The starting design is a 65-residue minibinder that lays its first helix against a helical surface of a GHKL domain-containing protein from Flexibacter flexilis. The loops on either side of that helix and the beginning of the second helix extend the contact.

Target: MVNIYHQYQMMKQNHLIVSYSGTLNGELIASLLQLSDAKLKEQQVNVRKKKNIINILIECLQNIFYHSEMELPALKECILMLSKQDDEYVIYTGNYLRQDRAKVLQAKLEKINPLSQEEIHQLYLATLDSGQISAKGGAGLGILRIIRESGQKLEYAIENIDNEHAFLGLQIKIGSLCESA

Starting binder: QDEFYFDDPRAFLAILRIWLELGPDDYTYFIELLEYFVRKFPKDDPVYQEAEKLAEKILEKIKKR

In silico complex, binder last:
Amino acid sequence: MVNIYHQYQMMKQNHLIVSYSGTLNGELIASLLQLSDAKLKEQQVNVRKKKNIINILIECLQNIFYHSEMELPALKECILMLSKQDDEYVIYTGNYLRQDRAKVLQAKLEKINPLSQEEIHQLYLATLDSGQISAKGGAGLGILRIIRESGQKLEYAIENIDNEHAFLGLQIKIGSLCESA
Amino acid sequence: QDEFYFDDPRAFLAILRIWLELGPDDYTYFIELLEYFVRKFPKDDPVYQEAEKLAEKILEKIKKR
């Protein structure tokens, strides 16, 4: 038997700050960023943490838009959630992408995710020096920025939907109350 | 080649407004983004004019730190 009140209480305990499901365009990206900024101000999040959260949201929305822009009208839908769990902020994203792009992404994540924060920092600087900000499938710069800003390894899952499509889910935890020096 | 993530002018302006308040994450990335958008929009486009104003203010705040 479904207990809606219990479900509501569980969702309430993990206070959703922003939740969106649907397609993206530039106006919606702008609106989601503005809403997130306003909600974090309302919660009196310190400026440094708000900056980290917002910059990660920018990269997440950018990645969703880029991958969905590749002409998947029935599969352009995405999900974005910003929540507070205990003493952490958590961003969840989900979007569809082509299987060939999913294979490339998984290979990148398998190479990047084992790296230490120092190795991530050095790779980010090297990528930035090459001047490849937008080129070559992003060269992983967006992913590197997310890991740098969060200070944590990227939690992800790639689900096979059919022969042509996959679904990427990300979970990004933004800084506990303690940042190591 | 010119595959830039925020080709939409409203998304771009929203990001600049946020960065005016919070500061950009990375100065080099901010400059490269601005150079891209300066080339994309003609000087008489309202988006160019608004972006230029926002960028100047952001640069002033960076210099003051």
């Amino acid at each position: 038997m479904v207990n809606i009140y219990h479900q509501y209480q569980m969702m309430k305990q993990n206070h959703l700050i922003v939740s969106y499901s649907g397609t993206l365009n530039g106006e919606l990206i702008a609106s989601l960023l503005q809403l997130s900024d306003a909600k974090l101000k309302e919660q009196q999040v310190n400026v440094r943490k708000k900056k980290n959260i917002i910059n990660i949201l920018i990269e997440c929305l950018q990645n969703i838009f880029y991958h969905s822009e590749m002409e998947l009208p029935a599969l352009k839908e995405c999900i974005l959630m910003l929540s507070k769990q205990d003493d952490e902020y958590v961003i969840y994203t989900g979007n569809y992408l082509r299987q060939d792009r999913a294979k490339v992404l998984q290979a990148k994540l398998e190479k990047i995710n084992p790296l230490s924060q120092e190795e991530i920092h050095q790779l980010y600087l090297a990528t930035l020096d090459s001047g490849q900000i937008s080129a070559k499938g992003g060269a992983g710069l967006g992913i590197l920025r997310i890991i740098r800003e969060s200070g944590q390894k990227l939690e992800y899952a790639i689900e096979n939907i059919d022969n042509e499509h996959a679904f990427l889910g990300l979970q990004i935890k933004i800084g506990s109350l303690c940042e190591s020096a | 080649q010119d595959e830039f993530y925020f080709d939409d002018p409203r998304a771009f302006l929203a990001i600049l407004r946020i960065w005016l308040e919070l500061g950009p994450d990375d100065y080099t990335y901010f400059i490269e983004l601005l150079e891209y958008f300066v080339r994309k929009f003609p000087k008489d486009d309202p988006v160019y004019q608004e972006a230029e104003k926002l960028a100047e203010k952001i640069l002033e705040k960076i210099k003051k730190r």

Along the binder's first helix, A11, A14, I15 and I18 cover a largely nonpolar strip formed by target G26, I29, A30, L33, I54 and I58. All structures and binding outcomes here are predictions, with no experiment behind them. Mutations always refer to the binder, and each design is made from, and compared with, the best design so far.

## Design 1

Problem: What does E3Y do in the opening loop?

Solution: Predicted binding is essentially unchanged. E3 only grazes target Y66 and S134, and tyrosine finds no lasting partner. The starting design stays.

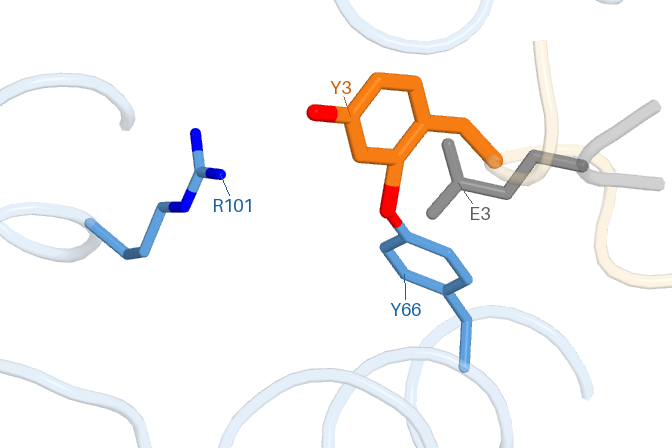
E3Y near target Y66 and R101, with the old side chain gray, the new one orange and target residues blue. Dashes in these pictures mark polar contacts in a single prediction; only those that persist from model to model count as bonds in the text.

## Design 2

Problem: F4Y adds a hydroxyl to the next loop residue. How does it fare?

Solution: It scores above the starting design. F4 merely brushes target S134, whereas Y4 rests against target Q62, Y66, G137, G138 and A139. The more polar ring may better suit this mix of polar side chains and backbone. F4Y is carried forward.

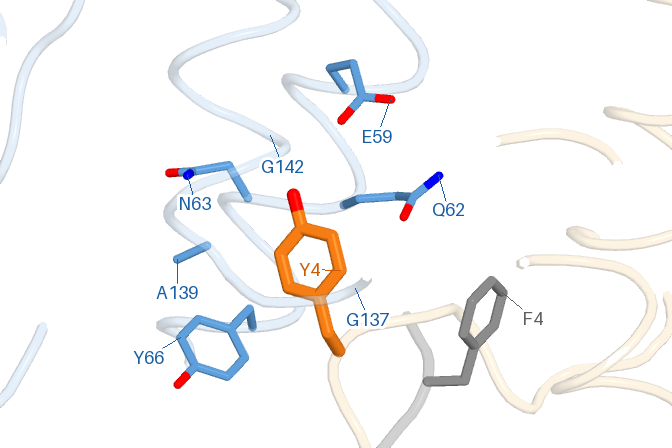
F4Y among target residues including Q62, Y66, G137 and A139.

## Design 3

Problem: What happens when Y5N replaces a loop ring with a small amide?

Solution: Predicted affinity decreases. Y5 lies against target Q62, while N5 hardly reaches target F65. Binder Y4 also loses target Y66 and A139, and binder F6 loses target L61, suggesting that the ring helps position its neighbours. Y5 stays.

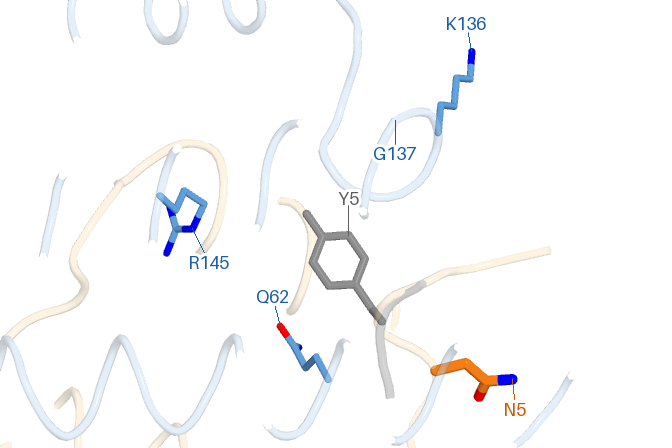
Y5N with target Q62, K136, G137 and R145.

## Design 4

Problem: How do R10K, A14V and I18L, all in the first helix, affect the prediction?

Solution: Together they are predicted to boost binding. K10 preserves arginine's salt bridge to target E27. The larger V14 keeps target A30 and adds L33 and Q34. L18 retains target I54 but trades L33 for D37, while binder I15 picks up target L33. Fuller coverage of the nonpolar strip is a plausible reason, though no single mutation can be credited. All three are kept.

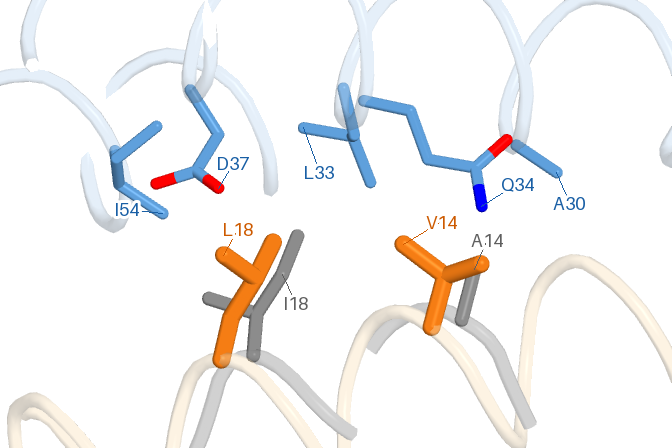
I18L and A14V facing target A30, L33, Q34, D37 and I54.

## Design 5

Problem: What follows from combining Y5N with A11V in the first helix and Y29L in the second?

Solution: The design comes out behind in the prediction and is dropped. Position 5 moves from target Q62 to F65. V11 still meets target G26 and I29, and L29 still meets target R145, but binder I15 and W19 lose target L33 and I58, respectively. Y5N could account for the decline by itself.

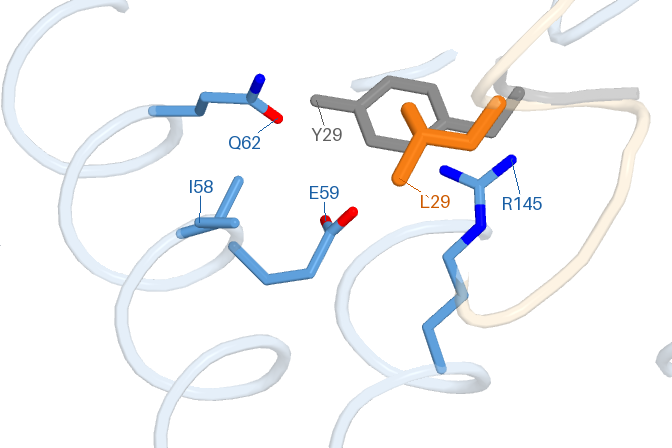
Y29L with target I58, E59, Q62 and R145.

## Design 6

Problem: What is the effect of Q1H at the chain's start with Y36D in the second helix?

Solution: Predicted affinity holds about level. Neither position has a steady target contact before or after, which probably explains the tolerance. Neither mutation is kept.

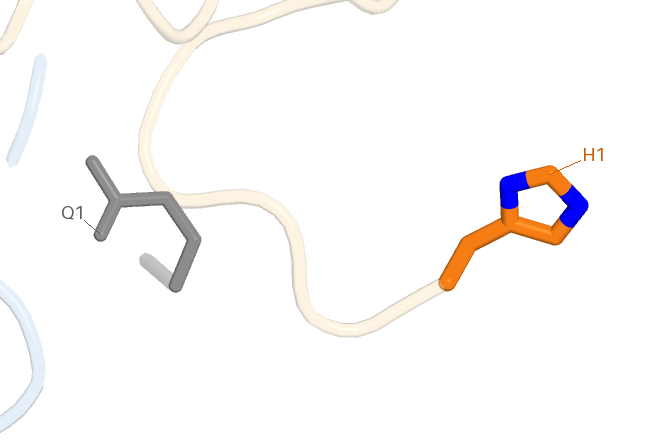
Q1H, with the old binder laid onto the new pose and no target residue near enough to draw.

## Design 7

Problem: How do Y5N and Y29L perform as a pair?

Solution: Predicted binding is weaker, so both are discarded. N5 again exchanges target Q62 for F65, and leucine keeps tyrosine's contact with target R145. Since Y5N is unfavorable alone, any separate cost of Y29L is unresolved.

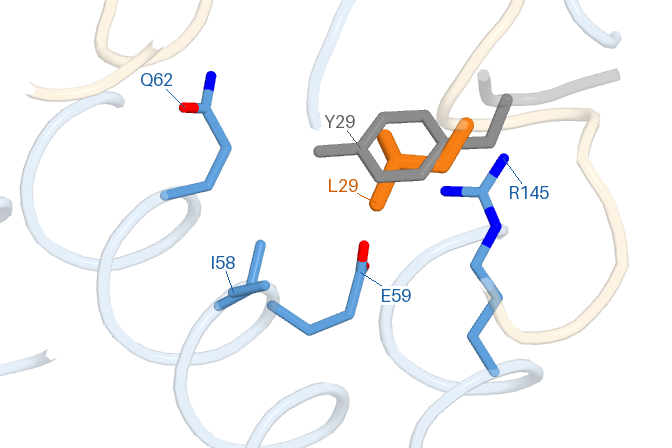
Y29L beside target I58, E59, Q62 and R145.

## Design 8

Problem: What if Y5N and A11V are joined by L22M, at the end of the first helix?

Solution: This scores below the best design so far and is set aside. N5 turns to target F65, and V11 keeps alanine's partners. M22 retains target K50, K51 and I54, adding a backbone hydrogen bond to K51. However, the pose shifts, and binder I15, L18 and W19 lose nonpolar contacts, which may outweigh that gain.

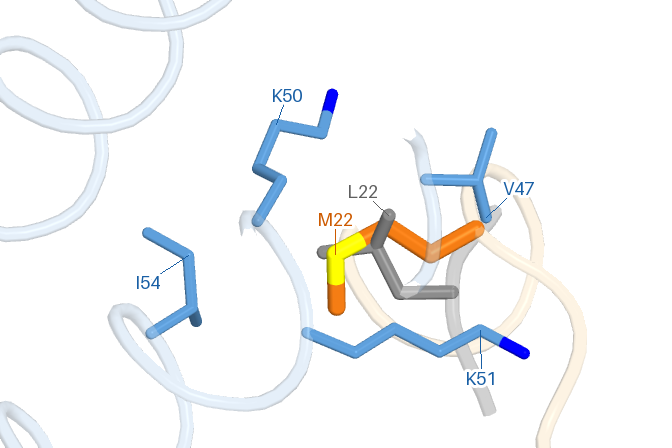
L22M with target V47, K50, K51 and I54.

## Design 9

Problem: With Y5 left in place, what do A11V, L22M and Y29L do?

Solution: They are predicted to diminish binding and are not kept. Each position retains its partners, but binder M22, G23 and D25 form new polar links to target K51, while G23 and D25 leave target N55 and binder L18 leaves target I54. These exchanges do not reveal which mutation is responsible.

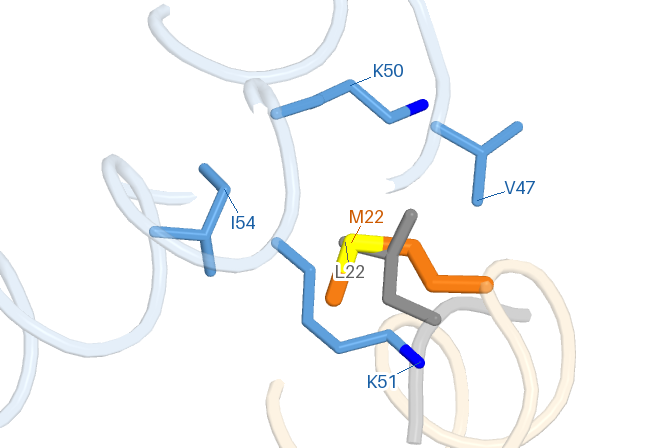
L22M beside target V47, K50, K51 and I54.

## Design 10

Problem: A11R and L18Q bring polar side chains to the first helix. What results?

Solution: The design scores far below the best design so far and is discarded. No reliable pose emerges, so its contacts are unknown. Arginine probably crowds the spot where A11 meets target G26 and I29, and glutamine may be a poor substitute for leucine against target I54. Either or both could be responsible.

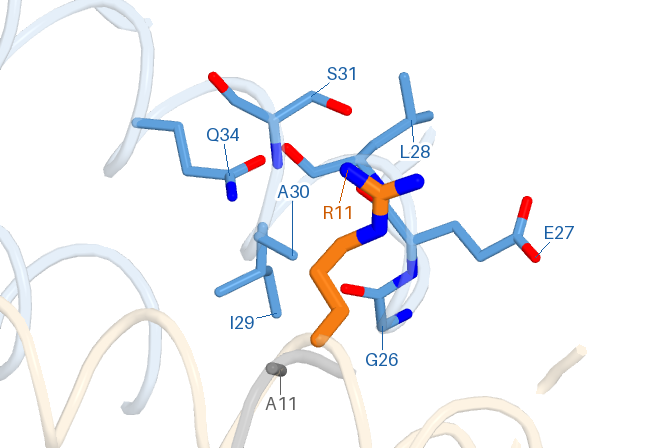
A11R laid onto the earlier design's pose, near target residues including G26, I29 and A30.

## Design 11

Problem: How does Y5N fare alongside V14L, which enlarges a first-helix side chain?

Solution: Predicted affinity decreases sharply, and neither is kept. N5 gives up target Q62 and only skims F65. L14 touches target A30, L33 and Q34 just as valine does, so the contacts do not explain the size of the drop. It exceeds that of Y5N alone, hinting that leucine is too large here.

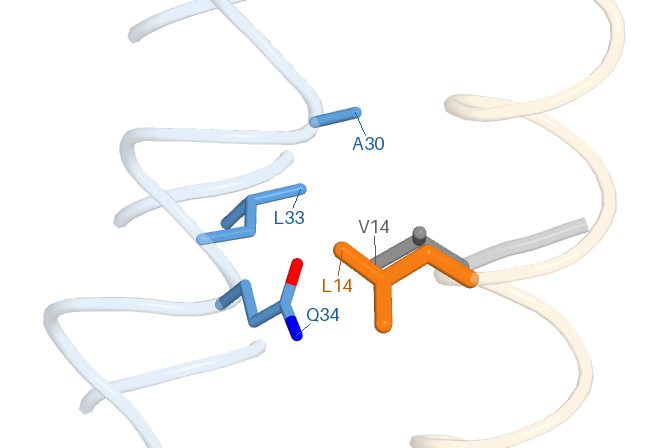
V14L facing target A30, L33 and Q34.

## Design 12

Problem: What happens when Y5F removes only the hydroxyl?

Solution: The prediction is about even, so Y5 remains. F5 has only a light touch on target Q62, and binder I15 loses target L33, at little apparent cost. Set beside Y5N, this suggests that the ring matters more than its hydroxyl.

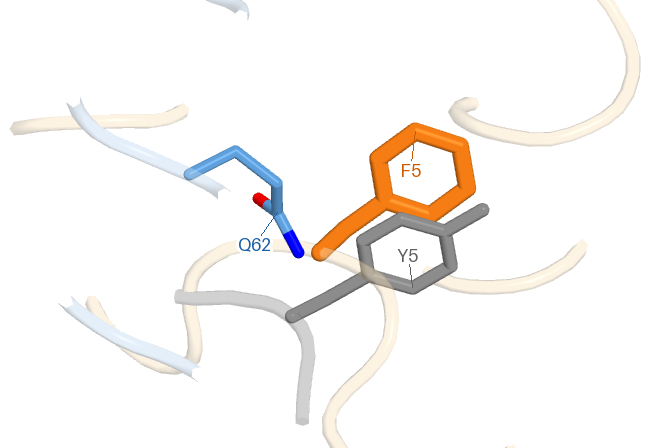
Y5F next to target Q62.

## Design 13

Problem: What do A11V and L16F do together in the first helix?

Solution: Predicted binding is much stronger, and both are carried forward. Local contacts offer little explanation: V11 meets target G26 and I29 as alanine does, and neither L16 nor F16 steadily touches the target. Elsewhere, binder F6 gains a backbone hydrogen bond to target Q62, and binder D7 and Y29 reach target F65 and E59, respectively. The larger nonpolar side chains may adjust how the binder sits, but their contributions cannot be separated.

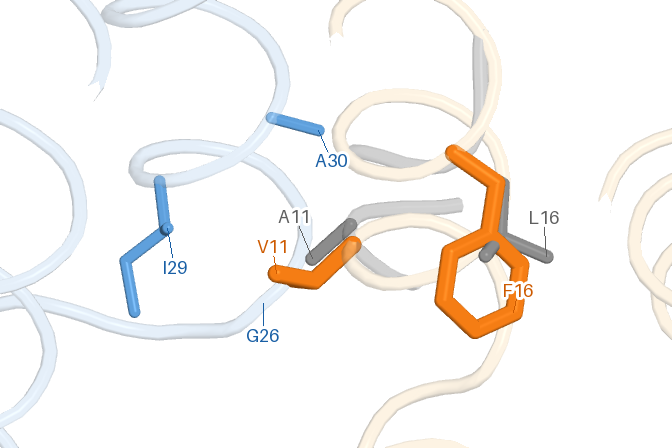
A11V and L16F with target G26, I29 and A30.

## Design 14

Problem: How do L22M and Y29L combine with F37V in the second helix?

Solution: The combination comes out behind in the prediction and is dropped. M22 keeps leucine's partners, while L29 holds target R145 but loses E59. Binder V14 and L18 also lose target L33 and I54, respectively. Position 37 has no steady target contact either way, so any effect of shrinking it probably acts through the binder's fold.

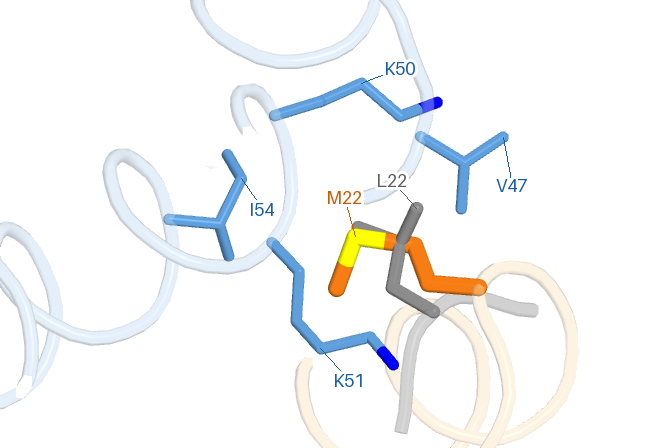
L22M near target V47, K50, K51 and I54.

## Design 15

Problem: What if L22M and Y29L come with Y5N instead?

Solution: Predicted binding is weaker, so none is kept. M22 adds a backbone hydrogen bond to target K51, and L29 loses target E59. N5 settles against target F65 and Y66, whereas Y5 only brushes Q62 and F65. Yet binder Y4 and F6 lose their backbone hydrogen bonds to target Q62, again suggesting that the ring organizes the loop.

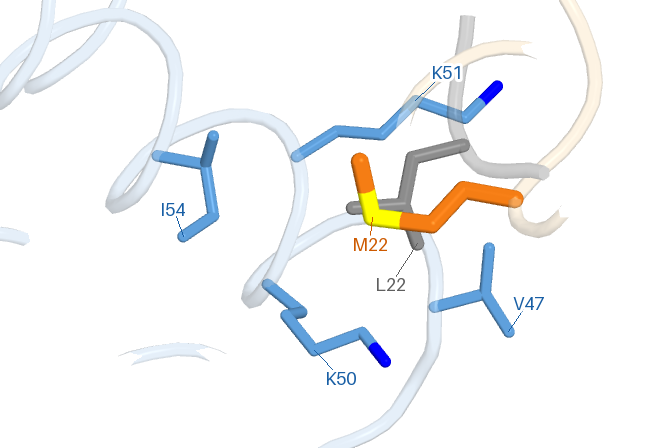
L22M alongside target V47, K50, K51 and I54.

## Design 16

Problem: What does L22M do alone?

Solution: Predicted affinity is about the same, and L22 stays. Methionine, also nonpolar, covers target K50, K51 and I54 as leucine does. New polar links to target K51 and R48 may offset losses at target K50, I54 and N55 by nearby binder residues. This points toward its companion mutations as the source of the earlier declines.

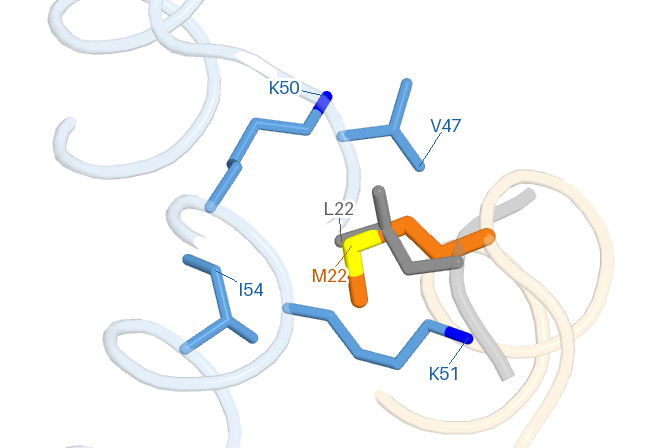
L22M facing target V47, K50, K51 and I54.

## What the target wants

The best design overall is design 13, which carries F4Y, R10K, A11V, A14V, L16F and I18L and is predicted to bind far more strongly than the start.

Final binder: QDEYYFDDPKVFLVIFRLWLELGPDDYTYFIELLEYFVRKFPKDDPVYQEAEKLAEKILEKIKKR

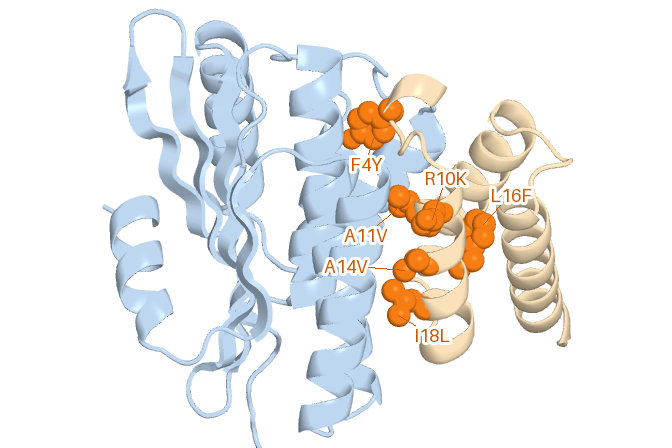
The final complex, with the target pale blue, the binder pale orange and side chains that differ from the start as orange spheres.

The predictions favor a nonpolar helix face, with binder V11, V14, I15, L18 and L22 covering the target strip from G26 and I29 to I54 and I58. Valine suits 11 and 14, at least with its accompanying mutations, including F16 away from the interface. Position 22 accepts leucine or methionine. Around this face, binder K10 pairs with target E27, binder E21 with target K41 and K50, and binder D26 with target R148, while binder W19 hydrogen-bonds to target N55.

They also favor an aromatic opening loop beside target Q62, F65 and Y66: tyrosine at 4, tyrosine or phenylalanine at 5, and the unchanged F6. Y29 is the safer choice against target E59 and R145, although Y29L is never tested alone. The predictions argue against asparagine at 5, especially with leucine at 14, and strongly against placing arginine at 11 together with glutamine at 18 on the nonpolar face.